User: The target is the transcriptional regulator MraZ from Verrucomicrobiota.

Target sequence: MADGAPKRNRYVSTFRHKVDEKRRVQVPSEWRAKDQKEAEFTLILWPHNDRPDSCLMVMPPDVAEDFIAKLNALPYGGPEGEAIRADMAANAAVVTPDSVGRIAIPEWMAERIGVTSSSNAVLSGMWDRFQIWHPERYDETRAAVKAVASSAFRKLI

Starting minibinder sequence: MFSEKDLKYFRKTYGAVLGKIFLSAAKKGKLDVFHNENGEEIPLTEETIKQIEEVVEEWEKEEEEQ

Predicted structure:
Amino acid sequence: MADGAPKRNRYVSTFRHKVDEKRRVQVPSEWRAKDQKEAEFTLILWPHNDRPDSCLMVMPPDVAEDFIAKLNALPYGGPEGEAIRADMAANAAVVTPDSVGRIAIPEWMAERIGVTSSSNAVLSGMWDRFQIWHPERYDETRAAVKAVASSAFRKLI
Amino acid sequence: MFSEKDLKYFRKTYGAVLGKIFLSAAKKGKLDVFHNENGEEIPLTEETIKQIEEVVEEWEKEEEEQ
Repeated sequence: MADGAPKRNRYVSTFRHKVDEKRRVQVPSEWRAKDQKEAEFTLILWPHNDRPDSCLMVMPPDVAEDFIAKLNALPYGGPEGEAIRADMAANAAVVTPDSVGRIAIPEWMAERIGVTSSSNAVLSGMWDRFQIWHPERYDETRAAVKAVASSAFRKLI
Repeated sequence: MFSEKDLKYFRKTYGAVLGKIFLSAAKKGKLDVFHNENGEEIPLTEETIKQIEEVVEEWEKEEEEQ
């Protein structure tokens, strides 16, 4: 392990930030390493438990590239693969954080996930990527996620 | 090589936004092939990547002009 190497899988923990009048939300300073330049994030409208547009999945460039590789590998001619590709193409955007690390959520995406300038947003880490949620929607799903995770930890030990 | 039909299918599948990410992944060797509409594997070489790059640049301009 080399000293000073960039850290990987930095998106851990959960943060709550206000969404400003220009639909900007702060990327937490804990997720912004000094040795990493401003990265384009790929935002994708993401379903949860069969509900479309539940949150935004936010991917840094290398993760977005890996995601595209997975889309490319889906079975040809299958109705699920074609549906996923078409849906992702229609429901993706790329944003670059400003000089202080805020990302502006496109209005059409913010409307779909219910995040407005009058609300807070939850940024939920997922190791190599993160999600942006409306707080009430996040809290509604939290108990089920926690229960599944608690059960699954027994398999790690 | 990509045919015009293959490039049209690529645009339908990825569009300009994801197409740029596809190109970035291909240039880094994260992708070896593109699967066209007929299920054929088209190798991602310097030549085919350049084909895609040129059309994605065209698509971006079209989308900006609306």

Advisor: All structures and outcomes discussed here are computed predictions, unverified by any measurement.

User: Would ordering F22R give me a better binder than I have now?

Advisor: No, it is predicted to be a far worse binder. F22, in the binder's second helix, rests against target I68 and N72, and with arginine there the design has no reliable bound position. A charge is probably hard to bury beside an isoleucine. The starting design remains the parent sequence.

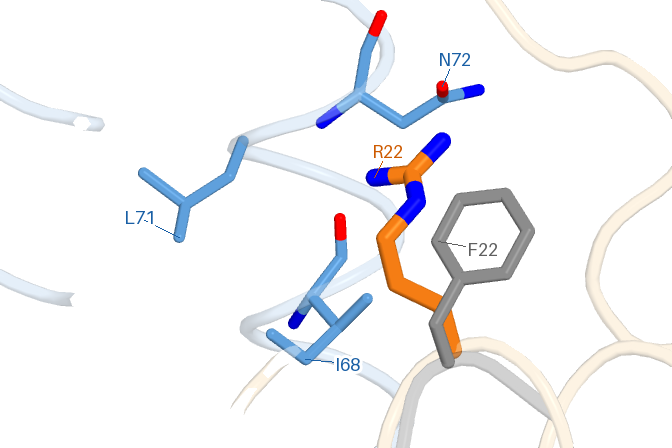
F22R laid onto the parent's pose near target I68, L71 and N72, with the old side chain gray, the new one orange and target residues blue. The close-ups each come from a single predicted structure, whose polar contacts are dashed; a bond that most other predictions lack is treated as absent in the text.

User: Would E37D strengthen how the binder grips the target?

Advisor: No, predicted binding stays roughly where it is. The backbone of binder loop residue E37 hydrogen bonds to target Y76, while the shorter aspartate makes no lasting contact. That bond seems to matter little, and the parent sequence keeps E37.

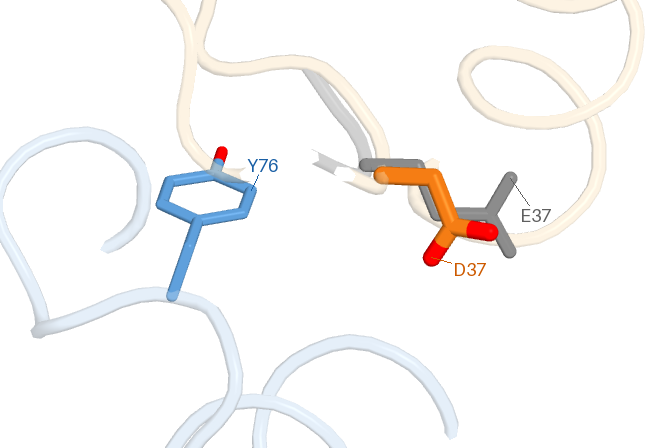
E37D beside target Y76.

User: Is the effect of F22H on affinity positive, negative, or null?

Advisor: Strongly negative in the prediction, so F22 stays. Histidine keeps a ring at the position facing target I68 and N72, yet the binder no longer docks convincingly. A smaller, more polar ring apparently cannot replace the hydrophobic surface of phenylalanine.

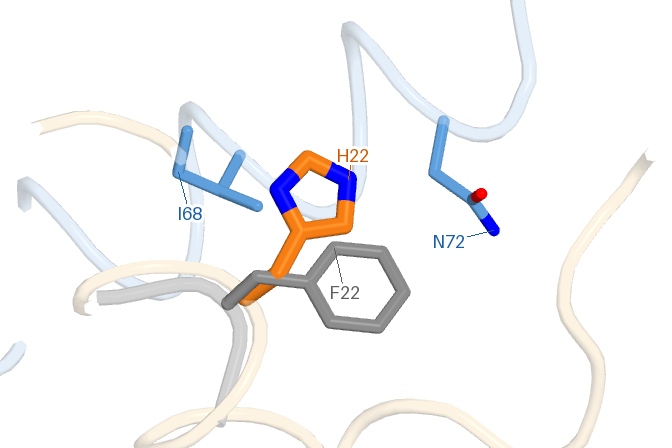
F22H laid onto the parent's pose, with target I68 and N72.

User: Give a verdict on L18E with K28R: tighter, looser, or same binding?

Advisor: Much looser, as modelled, and neither change is kept. In the binder's second helix, L18 nestles among target I68, M88, A89 and A92, while K28 forms a salt bridge with target E65. The new design has no dependable placement. Arginine preserves the positive charge, so glutamate in a hydrophobic patch is the likelier cause, though this design does not separate the two.

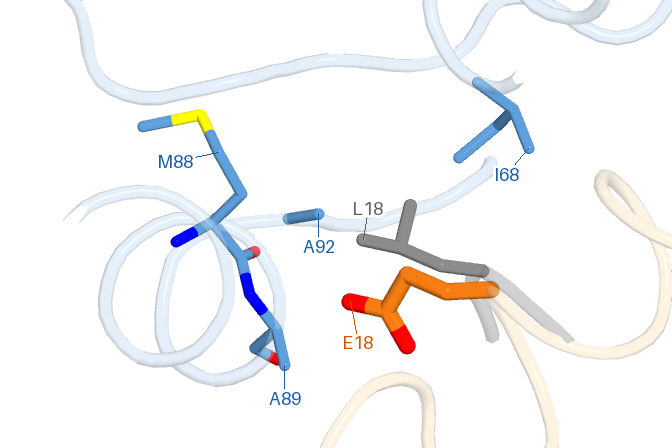
L18E laid onto the parent's pose among target I68, M88, A89 and A92.

User: Tell me if F34W compromises binding.

Advisor: It doesn't; it is predicted to strengthen it. Position 34, in the binder's first strand, only grazes target N72 with either ring, and binder H35 loses its hydrogen bond to the N72 backbone. These contacts do not explain the gain. F34W joins the parent sequence.

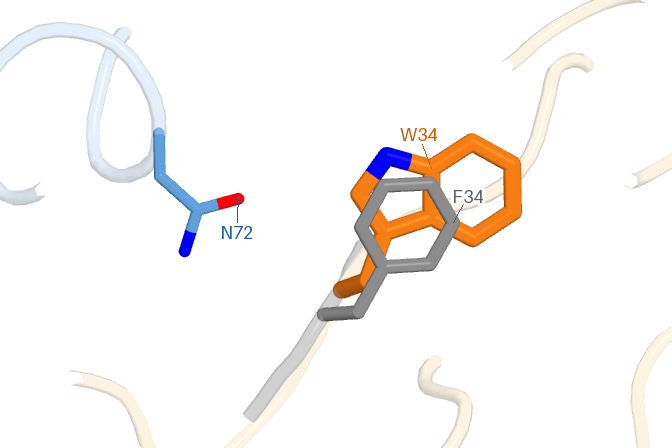
F34W beside target N72.

User: Would ordering T13A with L18F give me a better binder?

Advisor: No, it is expected to be a far worse one. T13, in the binder's first helix, lies against target R85, whereas alanine only skims R85, A86 and A89. Binder F18 keeps the leucine's neighbours and also reaches target I44. The ring may crowd that patch, or the alanine may give up useful packing. Both changes are dropped.

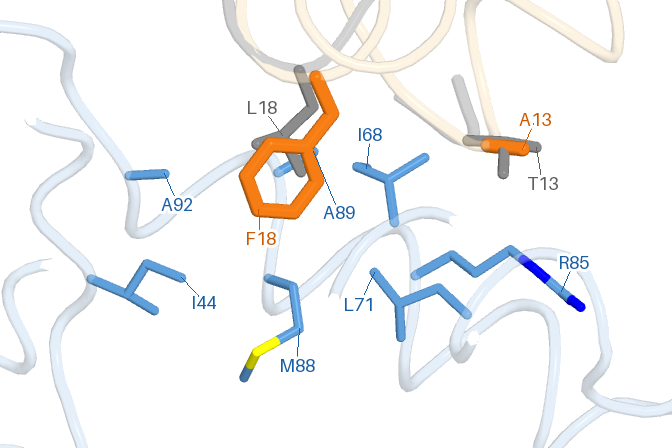
T13A and L18F, with target residues including I44, I68, R85, M88 and A92.

User: Would K28F with N36Y strengthen the grip?

Advisor: No, the predicted grip weakens sharply, and the parent sequence stands. In the parent, binder K28 pairs with both D62 and E65 on the target, while N36, in the binder's first strand, brushes target Y76. With both changed, no trustworthy complex emerges. Losing a positive charge beside two acids is a plausible cause, but the new tyrosine may contribute.

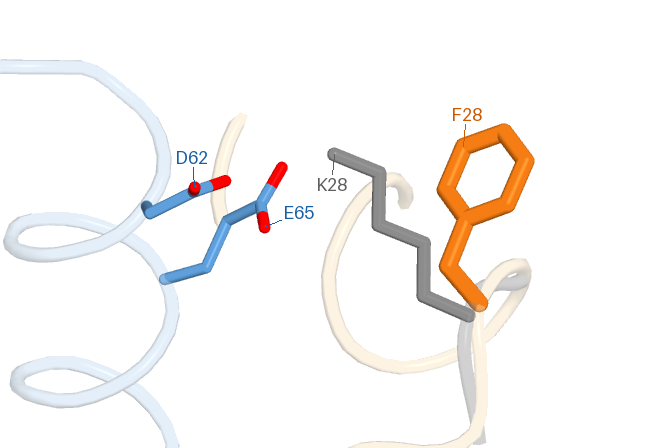
K28F laid onto the parent's pose near target D62 and E65.

User: Is the effect of F22N on affinity positive, negative, or null?

Advisor: Negative by a wide predicted margin, so it is not kept. Without the phenyl ring against target I68 and N72, the binder's placement is again uncertain. Arginine, histidine and asparagine differ in size but are all more polar than phenylalanine, which suggests that this site needs hydrophobic packing.

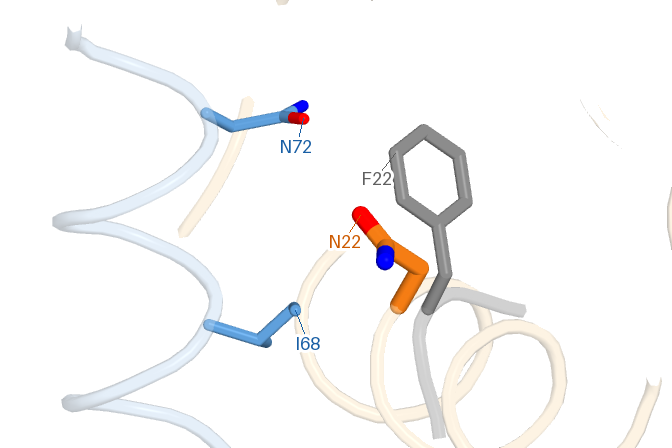
F22N with target I68 and N72.

User: What is the verdict on Y14F: tighter, looser, or the same?

Advisor: About the same, as computed. Y14, in the binder's first helix, sits against target I68, L71 and R85, while phenylalanine sits against I68 and N72. The ring holds on to I68 either way, so the hydroxyl appears dispensable in this design. The parent sequence retains Y14.

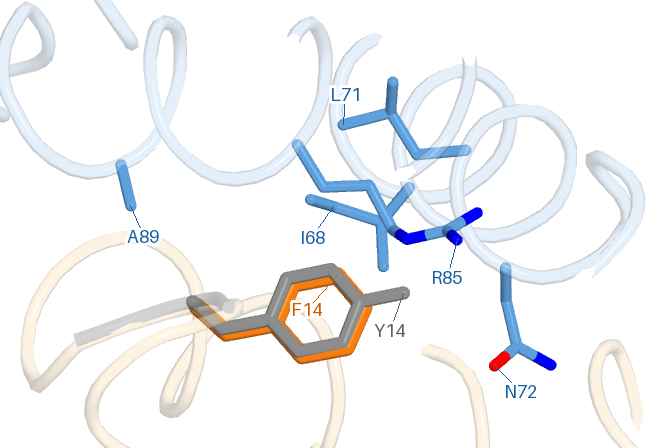
Y14F with target I68, L71, N72, R85 and A89.

User: Tell me if N36F with N38L compromises binding.

Advisor: Yes, modelled binding is badly compromised, and both asparagines stay. Binder position 36 and loop position 38 make only glancing contact with target Y76, before and after. Elsewhere, binder H35 gains packing and a backbone hydrogen bond with target N72, while binder K28 loses its salt bridge to target D62. The binder may be shifting, but the contacts do not clearly account for so large a loss.

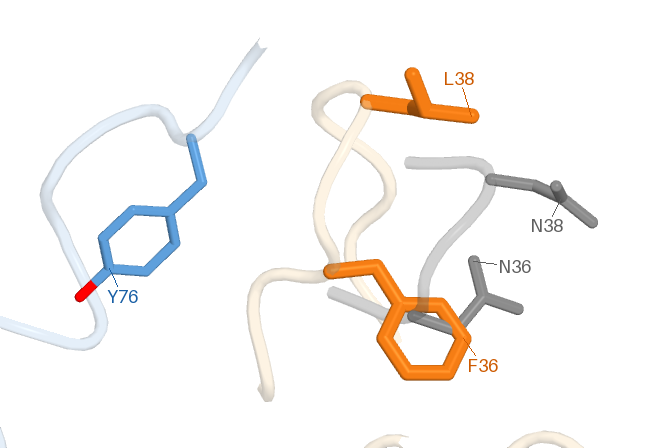
N36F and N38L near target Y76, with the parent laid onto the new pose.

User: Would ordering N38W get me a better binder than the parent sequence?

Advisor: No, the prediction is a worse binder, so N38 remains. Despite its size, tryptophan only brushes target Y76, just as asparagine does. The contacts leave the loss unexplained, although the binder's own loop may accommodate asparagine more easily.

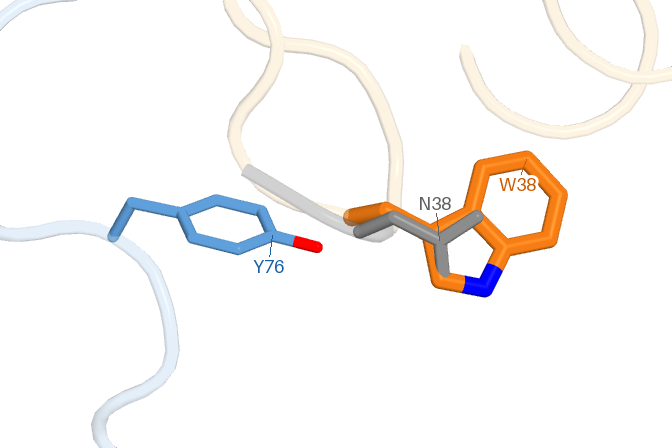
N38W beside target Y76.

User: Would A25K strengthen the binder's hold on the target?

Advisor: No, it is predicted to weaken the hold greatly, and it is set aside. A25, in the binder's second helix, lies against target E65, and with lysine there the binder finds no convincing fit. A positive charge might seem a natural partner for that glutamate, but the helices probably approach too closely here to leave room for a long side chain.

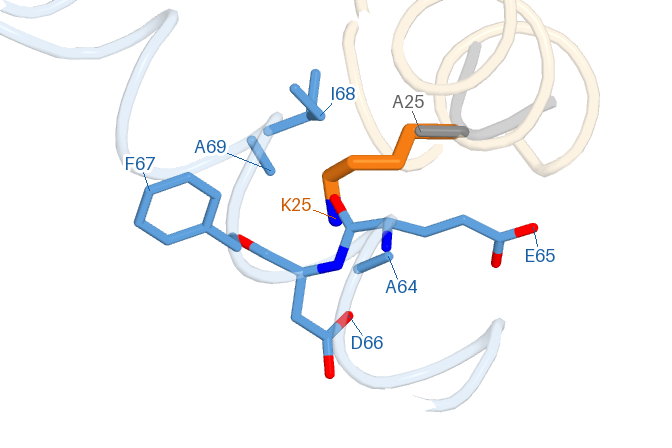
A25K laid onto the parent's pose, facing the target stretch from A64 to A69.

User: Is the effect of S24R with L31I on affinity positive, negative, or null?

Advisor: Positive, according to the prediction. S24, in the binder's second helix, hydrogen bonds to target E65, whereas arginine forms salt bridges with both E65 and E40. In the following binder loop, L31 touches target A69 and N72, and isoleucine moves that contact to I68 and A69. Charge pairing and hydrophobic packing could each help, so neither change can take the credit alone. Both enter the parent sequence.

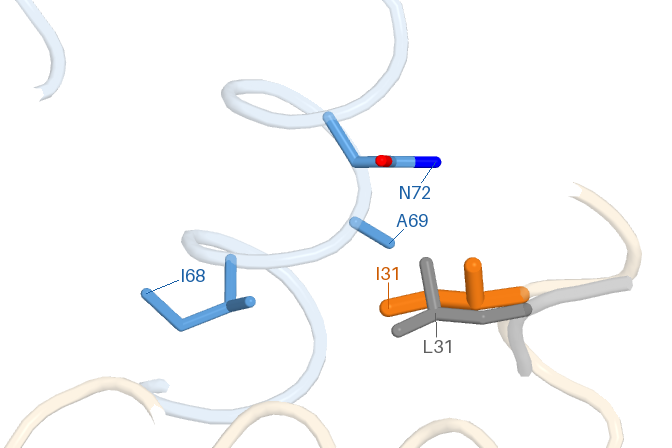
L31I with target I68, A69 and N72.

User: Give a verdict on I21F: tighter, looser, or same binding?

Advisor: Far looser in the model, so I21 stays. This isoleucine in the binder's second helix fits among target T42, A64, E65 and I68. Phenylalanine keeps only A64 of those, meeting E40, P61 and V94 instead, and binder R24 loses its salt bridge to target E65. The ring seems too bulky for the original niche and may disturb its neighbour by settling elsewhere.

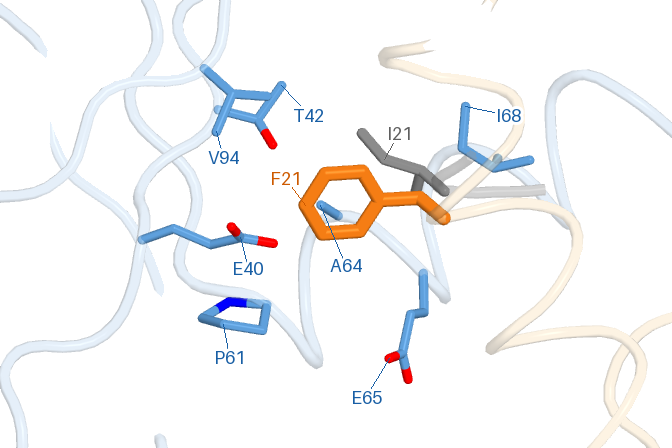
I21F among target E40, T42, P61, A64, E65, I68 and V94.

User: Does G39M compromise binding?

Advisor: Yes, predicted binding is compromised, and the glycine is retained. G39, in the binder's second strand, scarcely reaches target Y76, while methionine rests against it. That added contact does not explain a loss. Glycine can adopt backbone shapes that other residues resist, which may matter just after the loop.

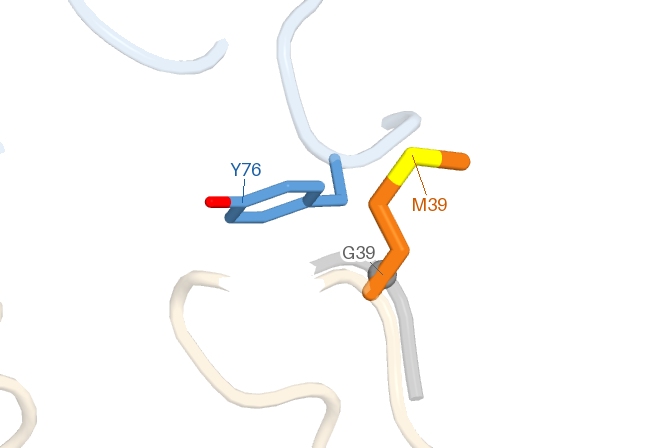
G39M beside target Y76.

User: Would ordering N38T give me a better binder than I have now?

Advisor: No, it is computed to be far worse, and the parent sequence is unchanged. Binder N38 has only a light touch on target Y76, yet with threonine the whole bound arrangement becomes doubtful. So slight a contact cannot account for that. Since tryptophan also fares poorly here, as does the design containing leucine, asparagine may be supporting the shape of the loop.

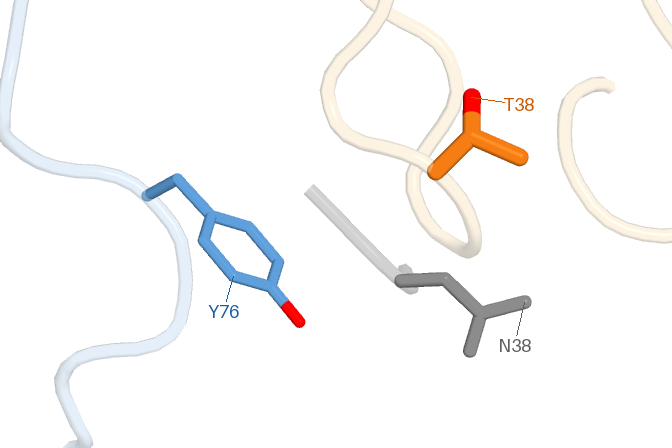
N38T laid onto the parent's pose near target Y76.

User: Would T13N strengthen how the binder grips the target?

Advisor: Yes, it strengthens predicted binding. Binder T13 simply leans on target R85, while asparagine keeps that contact, adds a hydrogen bond to it and also meets target Y76. Nearby, binder Y9 gains packing against Y76 and a hydrogen bond to the backbone of target G77, and binder K12 gains a salt bridge with target E82. Binder E37 loses its backbone bond to Y76, but closer engagement of the first helix appears to outweigh that. T13N is carried forward.

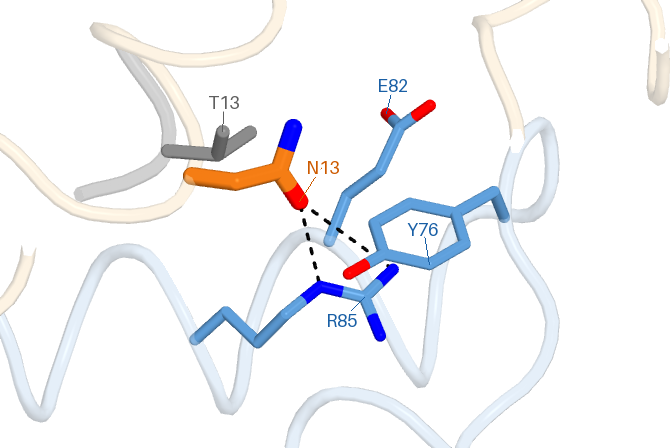
T13N with target Y76, E82 and R85.

User: Which design is best overall?

Advisor: The one combining T13N, S24R, L31I and F34W. It is predicted to bind far better than the starting design, and its interface is modelled with confidence.

Final sequence: MFSEKDLKYFRKNYGAVLGKIFLRAAKKGKIDVWHNENGEEIPLTEETIKQIEEVVEEWEKEEEEQ

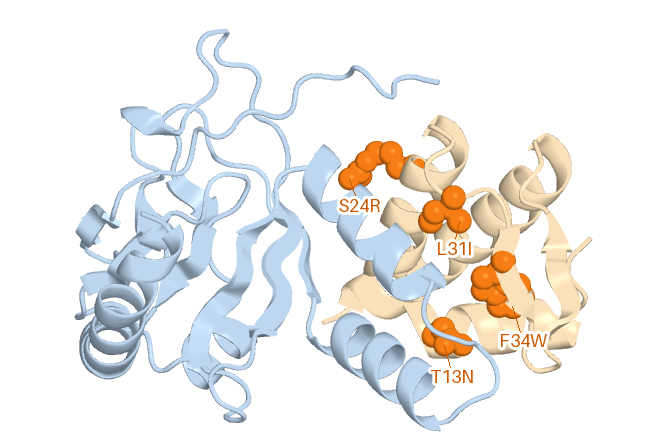
The whole final complex, with the target pale blue, the binder pale orange and the side chains that differ from the start as orange spheres.

User: What does this target want from a binder?

Advisor: The predictions favor a closely fitted hydrophobic face on the binder's second helix. Binder L18, I21 and F22 gather around target I68, joined by I31 from the loop, and L18 and V17 extend the contact over target M88, A89, A92 and A93. Size seems to matter as well as chemistry, with phenylalanine preferred at 22, isoleucine at 21 and a small alanine at 25.

Beside that face, they favor long, positively charged side chains, with binder R24, K28 and K30 meeting the acidic patch of target E40, D62, E65 and D66. On the binder's first helix, Y9, K12 and N13 supply polar contacts to target G77, E82 and R85, and either tyrosine or phenylalanine serves at 14. In the final complex, binder Y9, Y14 and W34 all lie against target Y76.

The predictions argue against polar residues at binder position 22, extra bulk at 21 or 25, and replacing N38 or G39, even though those two hardly touch the target. Changing L18 or removing the charge at K28 also looks risky, although that evidence comes only from paired changes.